The target is ribonuclease VapC from Actinomycetes.

Target sequence: MPGSLIYLDSSVALRTLLDVPERERLRAWIDRTPHVLSSRLLRTEVIRVLRREGRSPAEAAPLLDRVGLLEIGQETFTVAESIERHVRTLGALHLASALLIGEPVTVATHDTAMAEVARHLGLAVIDPVVGDT

Starting binder sequence: MKEELLLFERMLRRVYRRILNNLKAQGRRKNAKKLKKVLDEGIKEMEESFKKGKFKTYEELRNFVIKIVQAFFKVYND

The two are predicted to dock like this:
């Protein structure tokens, strides 16, 4: 099965927590996906959005309990800086984190710019929000 | 600066292996050989430049490493 490891970005992660139509479907997808990773950046992104929405950070537990969070370090920033294709800074850091796993990984994202760059870097991509093709 | 050099060497080898595994899975043997050459020559030049004191600033080391990683991606997309 290609991409048994899933690297989750915030565009999918936030949709498991916010009031959006796909929330429960995406929550179920996370629950049945055996190996979900992301970066420590994801936790920060999620908690800041919840606080902005007036919601407790504890509401992130159904998501964060299931996601392994990779450390970021100098090597993560250096790989992100090596990405020549245009992508927002947090996206570049997520892609760098995925590359540094060292094993085959599929990036789960709803951001089309991030998806395009991920493929250019040799990362498989799915979009659980709309289904992967 | 020595600690950063060692960190970057480990990082370069990890990115190398990730891309190498893709090339092997795709049957791209010539590009796999090119990738190994980029890694080996890059690390050799980095170590020699460090020993000769050619990295006067941390920025010079970082920029050198970035060029090697970019070369990995260029081989993959060739």

All structures and binding outcomes described here are computed predictions, not measurements.

Round 1 makes the replacement I66T in binder helix 3, where the isoleucine rests against target S82. The modelled interaction gets much weaker, and I66 stays. The variant cannot be placed on the target with confidence, so there are no contacts to interpret, but the smaller, more polar threonine may give up useful packing.

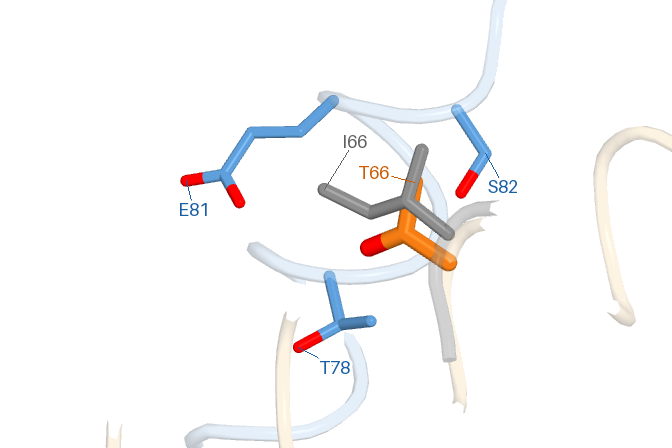
I66T near target T78, E81 and S82, with the old side chain in gray, the new one in orange and target residues in blue. The close-ups each come from a single predicted structure, whose polar contacts are dashed; the description keeps to bonds found in a majority of the models.

Round 2 tries M11A in binder helix 1. The methionine lies across target E75, T78, V79 and L100. Predicted affinity is far higher, and this variant becomes the parent sequence, the best design so far and the basis for further replacements. A11 touches only E75, but binder V15 now reaches target V79 and L99, and binder F8 reaches E75. Binder R18 loses a hydrogen bond to the target E103 backbone. A small side chain probably lets the neighbouring helix residues settle against the target.

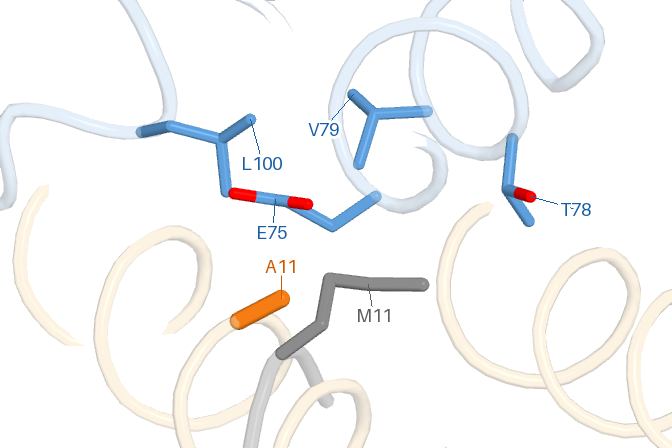
M11A with target E75, T78, V79 and L100.

In round 3, L7Y replaces a helix 1 leucine that contacts target Q74 and E75. The variant is predicted to bind much worse and is dropped. Y7 only grazes E75, and binder V15 loses target V79, although binder R17 gains target G102. The ring seems unable to reproduce the leucine's fit.

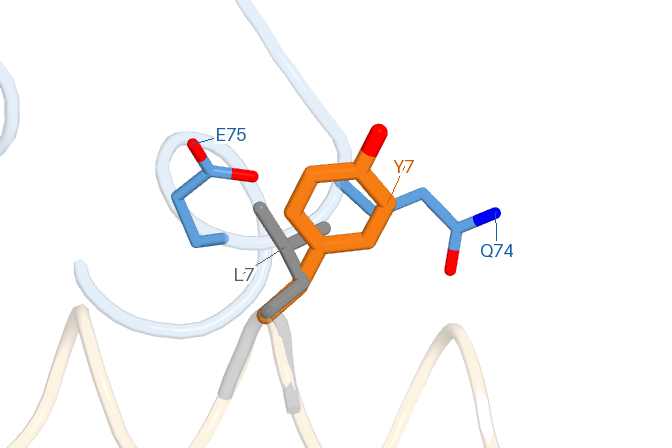
L7Y beside target Q74 and E75.

Round 4 tests R18Y, further along helix 1, where the arginine lies against target L99, P104 and L123. Predicted affinity falls sharply, so R18 remains. The tyrosine keeps those contacts, adds target G102, E103, V105 and G122, and hydrogen bonds to the G122 backbone. However, binder V15 loses target V79 and binder Y76 loses target H120. Accommodating a rigid ring here may disturb packing elsewhere.

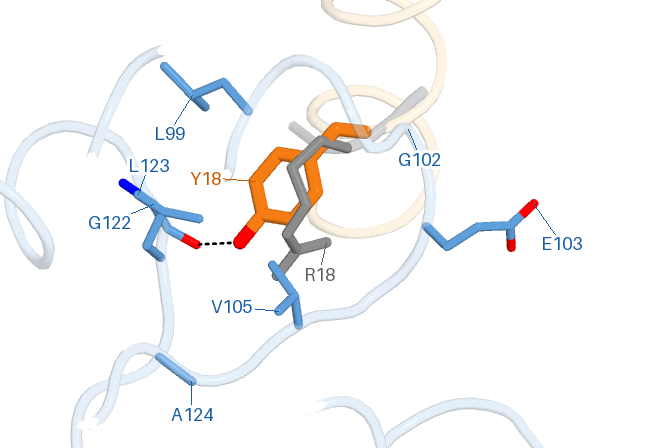
R18Y among target L99, G102, E103, V105, G122 and L123.

Round 5 introduces I66H at an isoleucine that, in the parent sequence, touches target T78 and S82. The modelled interaction is far weaker, and the replacement is discarded. Histidine meets target E81 and hydrogen bonds to S82 but leaves T78, while binder V15 loses target V79. The new polar bond apparently cannot make up for the isoleucine's nonpolar packing.

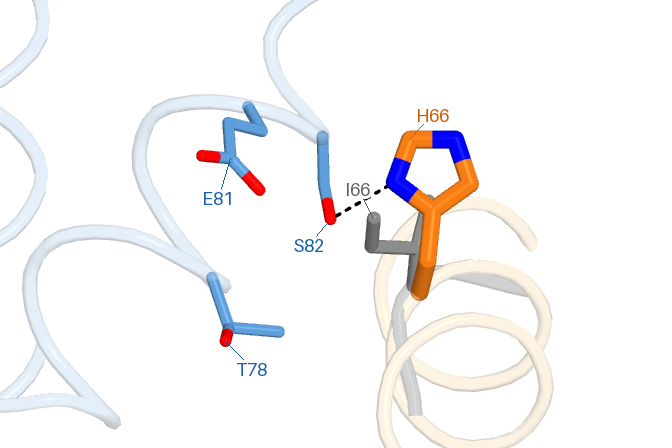
I66H with target T78, E81 and S82.

Round 6 makes R62K in helix 3, where the arginine only brushes target Q74 and T78. This design is predicted to bind better and becomes the parent sequence. K62 forms a salt bridge with target E81, and binder Y58 gains a hydrogen bond to target Q74, though binder Y76 loses target L121. Both side chains are positive, so the likely advantage is where the shorter lysine places its charge.

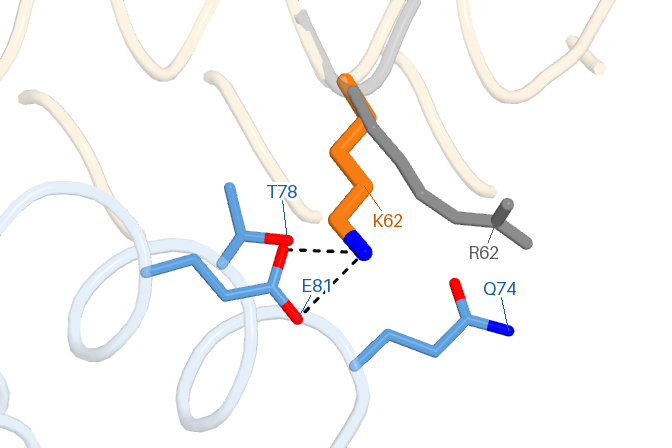
R62K near target Q74, T78 and E81.

In round 7, R18K exchanges the arginine now contacting target L99 and L123. Predicted affinity is about the same, and the parent sequence stands. Lysine sits against target V105 and L123 and hydrogen bonds to the target G122 backbone, gains that may simply offset leaving L99.

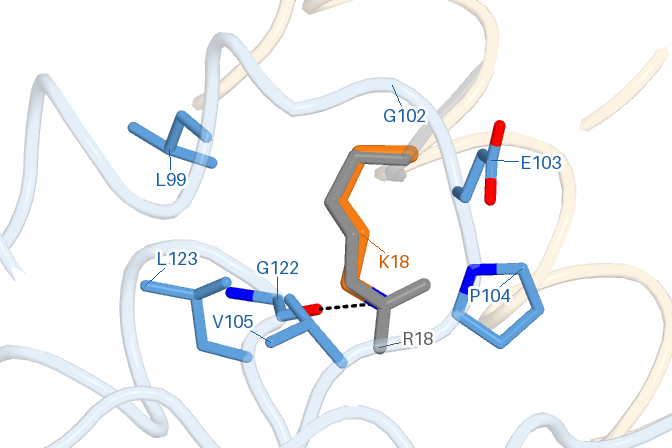
R18K with target L99, V105, G122 and L123.

Round 8 reverses a charge on helix 1 with R14D. The arginine touches target L100 and G102. The modelled interaction hardly changes, and R14 is retained. Aspartate keeps only the L100 contact, which suggests that neither the positive charge nor the reach to G102 matters much here.

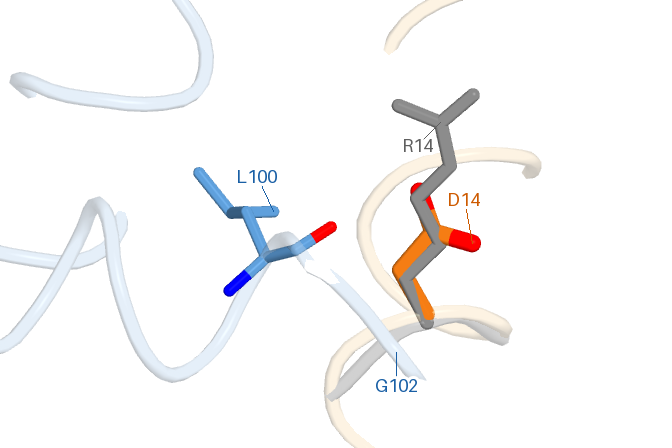
D14 and the original arginine of R14D beside target L100 and G102.

Round 9 tries I66L, swapping the isoleucine on target T78 and S82 for its isomer. The design is predicted to bind far worse and is set aside. Leucine contacts target E81 and S82, with a hydrogen bond from its backbone to S82, but misses T78. Binder Q70 trades its hydrogen bond to the S82 backbone for one to target E84. Binder F8 also gains target Q74, and binder R17 forms a salt bridge with target E103. Since leucine is similarly hydrophobic, the isoleucine's particular shape probably matters.

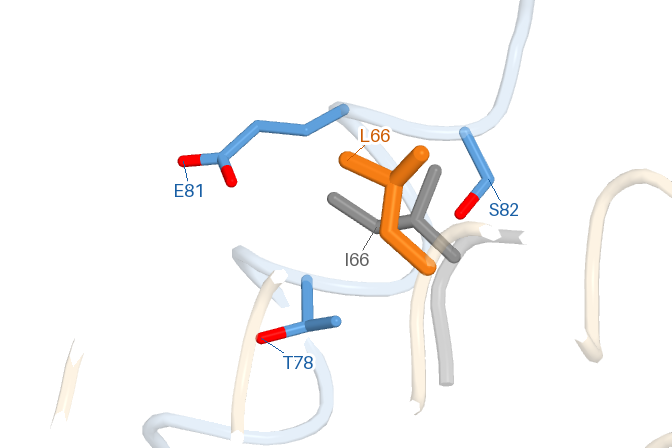
I66L against target T78, E81 and S82.

Round 10 makes R17K at a helix 1 arginine resting on target G102. Predicted binding is essentially unchanged, so the replacement is not carried forward. Lysine keeps that contact and adds a salt bridge with target E103. Such pairs can contribute little when water competes for them, which may be the case here.

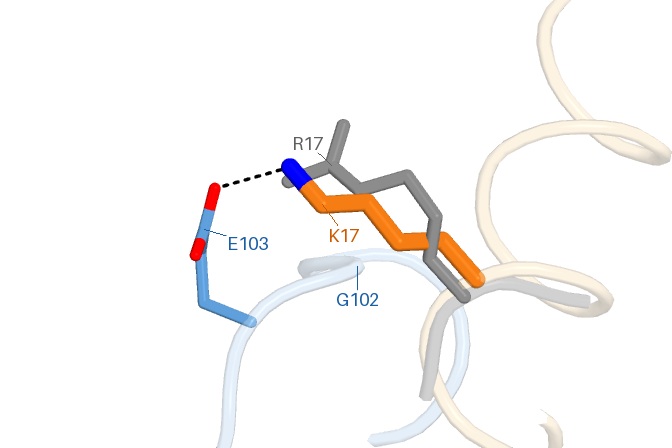
R17K near target G102 and E103.

In round 11, R18Q puts a neutral amide in place of the arginine on target L99 and L123. The modelled interaction gets stronger, and Q18 joins A11 and K62 in the parent sequence. Glutamine preserves both contacts and hydrogen bonds to the backbone of target E103 and V105. Its amide can both donate and accept hydrogen bonds, which likely suits this stretch of backbone. Tyrosine and lysine bond to target G122 instead, without net benefit.

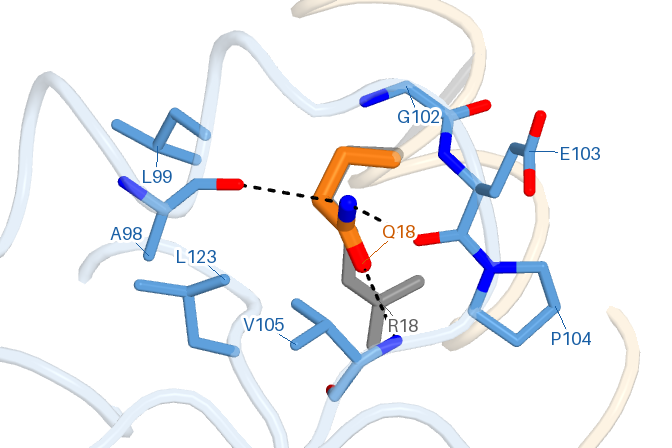
R18Q among target L99, E103, V105 and L123.

Round 12 tests A11F, where the alanine touches only target E75. Predicted affinity is much lower, and A11 stays. Phenylalanine covers target E75, T78, V79 and L100, as methionine does in the starting design, and binder R14 and Q18 gain hydrogen bonds to the backbone of target L100 and G102. Yet binder L7, F8 and V15 lose target E75, T78 and L99, respectively. The ring probably props its neighbours away from the surface.

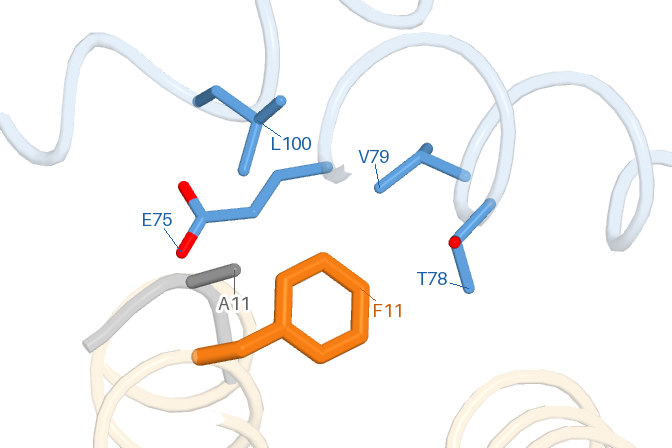
A11F with target E75, T78, V79 and L100.

Round 13 introduces R14F at an arginine that now contacts just target L100. The variant is predicted to bind about as well as the parent sequence, which is kept. Phenylalanine touches target L100 and G102, while binder R17 loses G102. Together with the aspartate result, this points to a tolerant position.

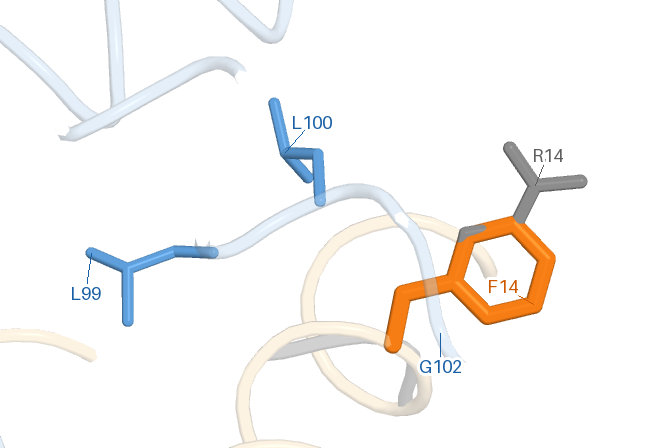
R14F near target L99, L100 and G102.

Round 14 makes A11W, again replacing the alanine next to target E75. The modelled interaction gets weaker, and the variant is dropped. Tryptophan reaches target E75 and L100, but binder L7 loses E75. Bulk again appears to interfere with a neighbour, although the penalty is smaller than for phenylalanine, so size alone does not set the cost.

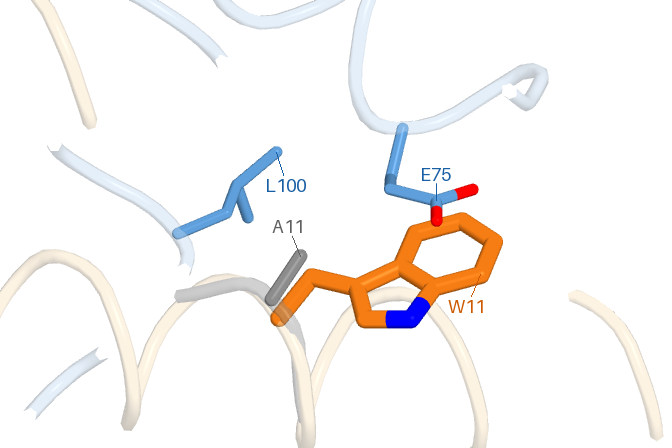
A11W beside target E75 and L100.

In round 15, N21E changes a helix 1 asparagine lying against target P104. Predicted affinity stays level, and N21 remains. Glutamate holds the same contact, while binder R14 gains a contact with target G102 and a hydrogen bond to the target L100 backbone. The added charge finds no partner on the target, which may explain the lack of effect.

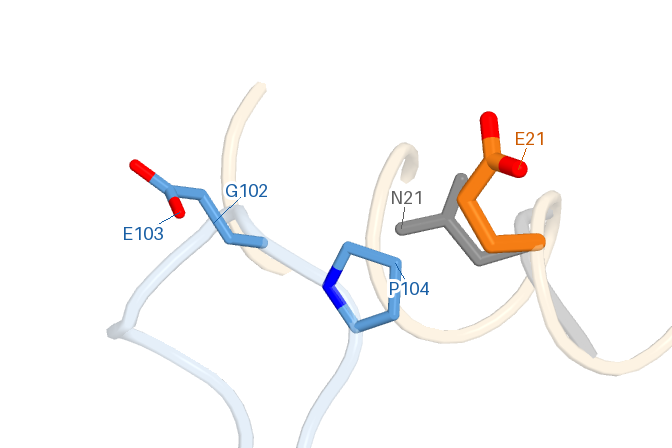
N21E with target G102, E103 and P104.

Round 16 tries I19V, shortening a helix 1 isoleucine that only skims target L99, L121 and G122. The modelled interaction is much the same, and the parent sequence is retained. Valine stays in faint contact with L121, and binder F73 loses target S82. Position 19 seems too loosely engaged for one methyl group to matter.

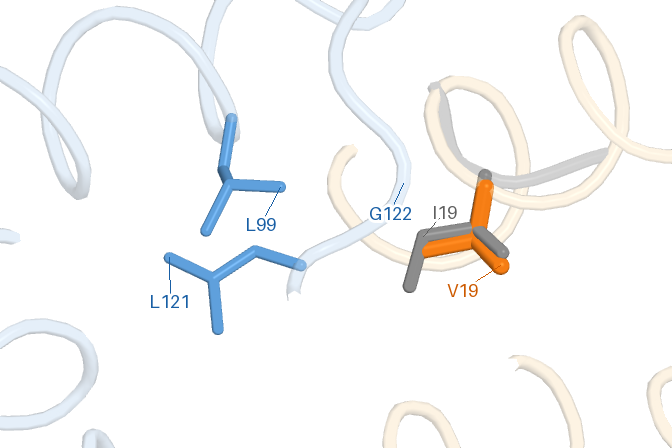
I19V near target L99, L121 and G122.

The best design overall comes from round 11. It carries M11A, R62K and R18Q and is predicted to bind far better than the starting binder.

Final binder sequence: MKEELLLFERALRRVYRQILNNLKAQGRRKNAKKLKKVLDEGIKEMEESFKKGKFKTYEELKNFVIKIVQAFFKVYND

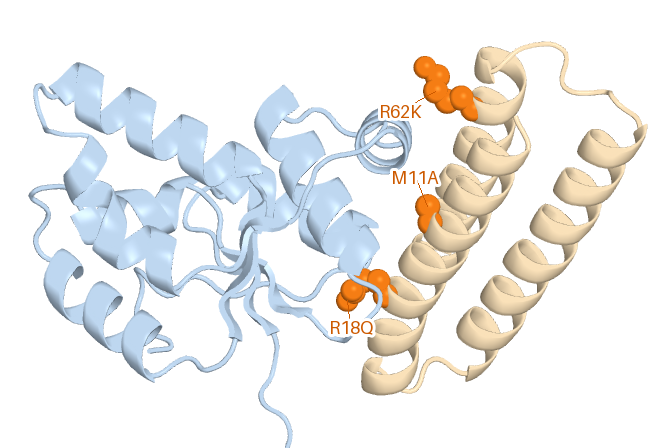
The final complex, with the target in pale blue, the binder in pale orange and the side chains that differ from the start as orange spheres.

Against this target, the predictions favor two helices with closely fitted side chains. On binder helix 1, they favor a small alanine at 11, with hydrophobic L7, F8 and V15 around it covering target Q74, E75, T78, L99 and L100. Position 18 does best with glutamine, whose amide bonds to the backbone of target E103 and V105. On helix 3, they favor lysine at 62 to pair with target E81, and isoleucine at 66 against target T78 and S82. Binder N22, Q70, F73, Y76 and N77 also carry the modelled interface, around target S82 and H120 to G122, but their alternatives are untested.

Binder positions 14, 17, 19 and 21 tolerate the replacements tried without a predicted gain. The predictions argue against bulky residues at 11, tyrosine at 7 or 18, and threonine, histidine or even leucine at 66. They also caution against enlarging a side chain for extra contacts when other binder residues lose theirs in exchange.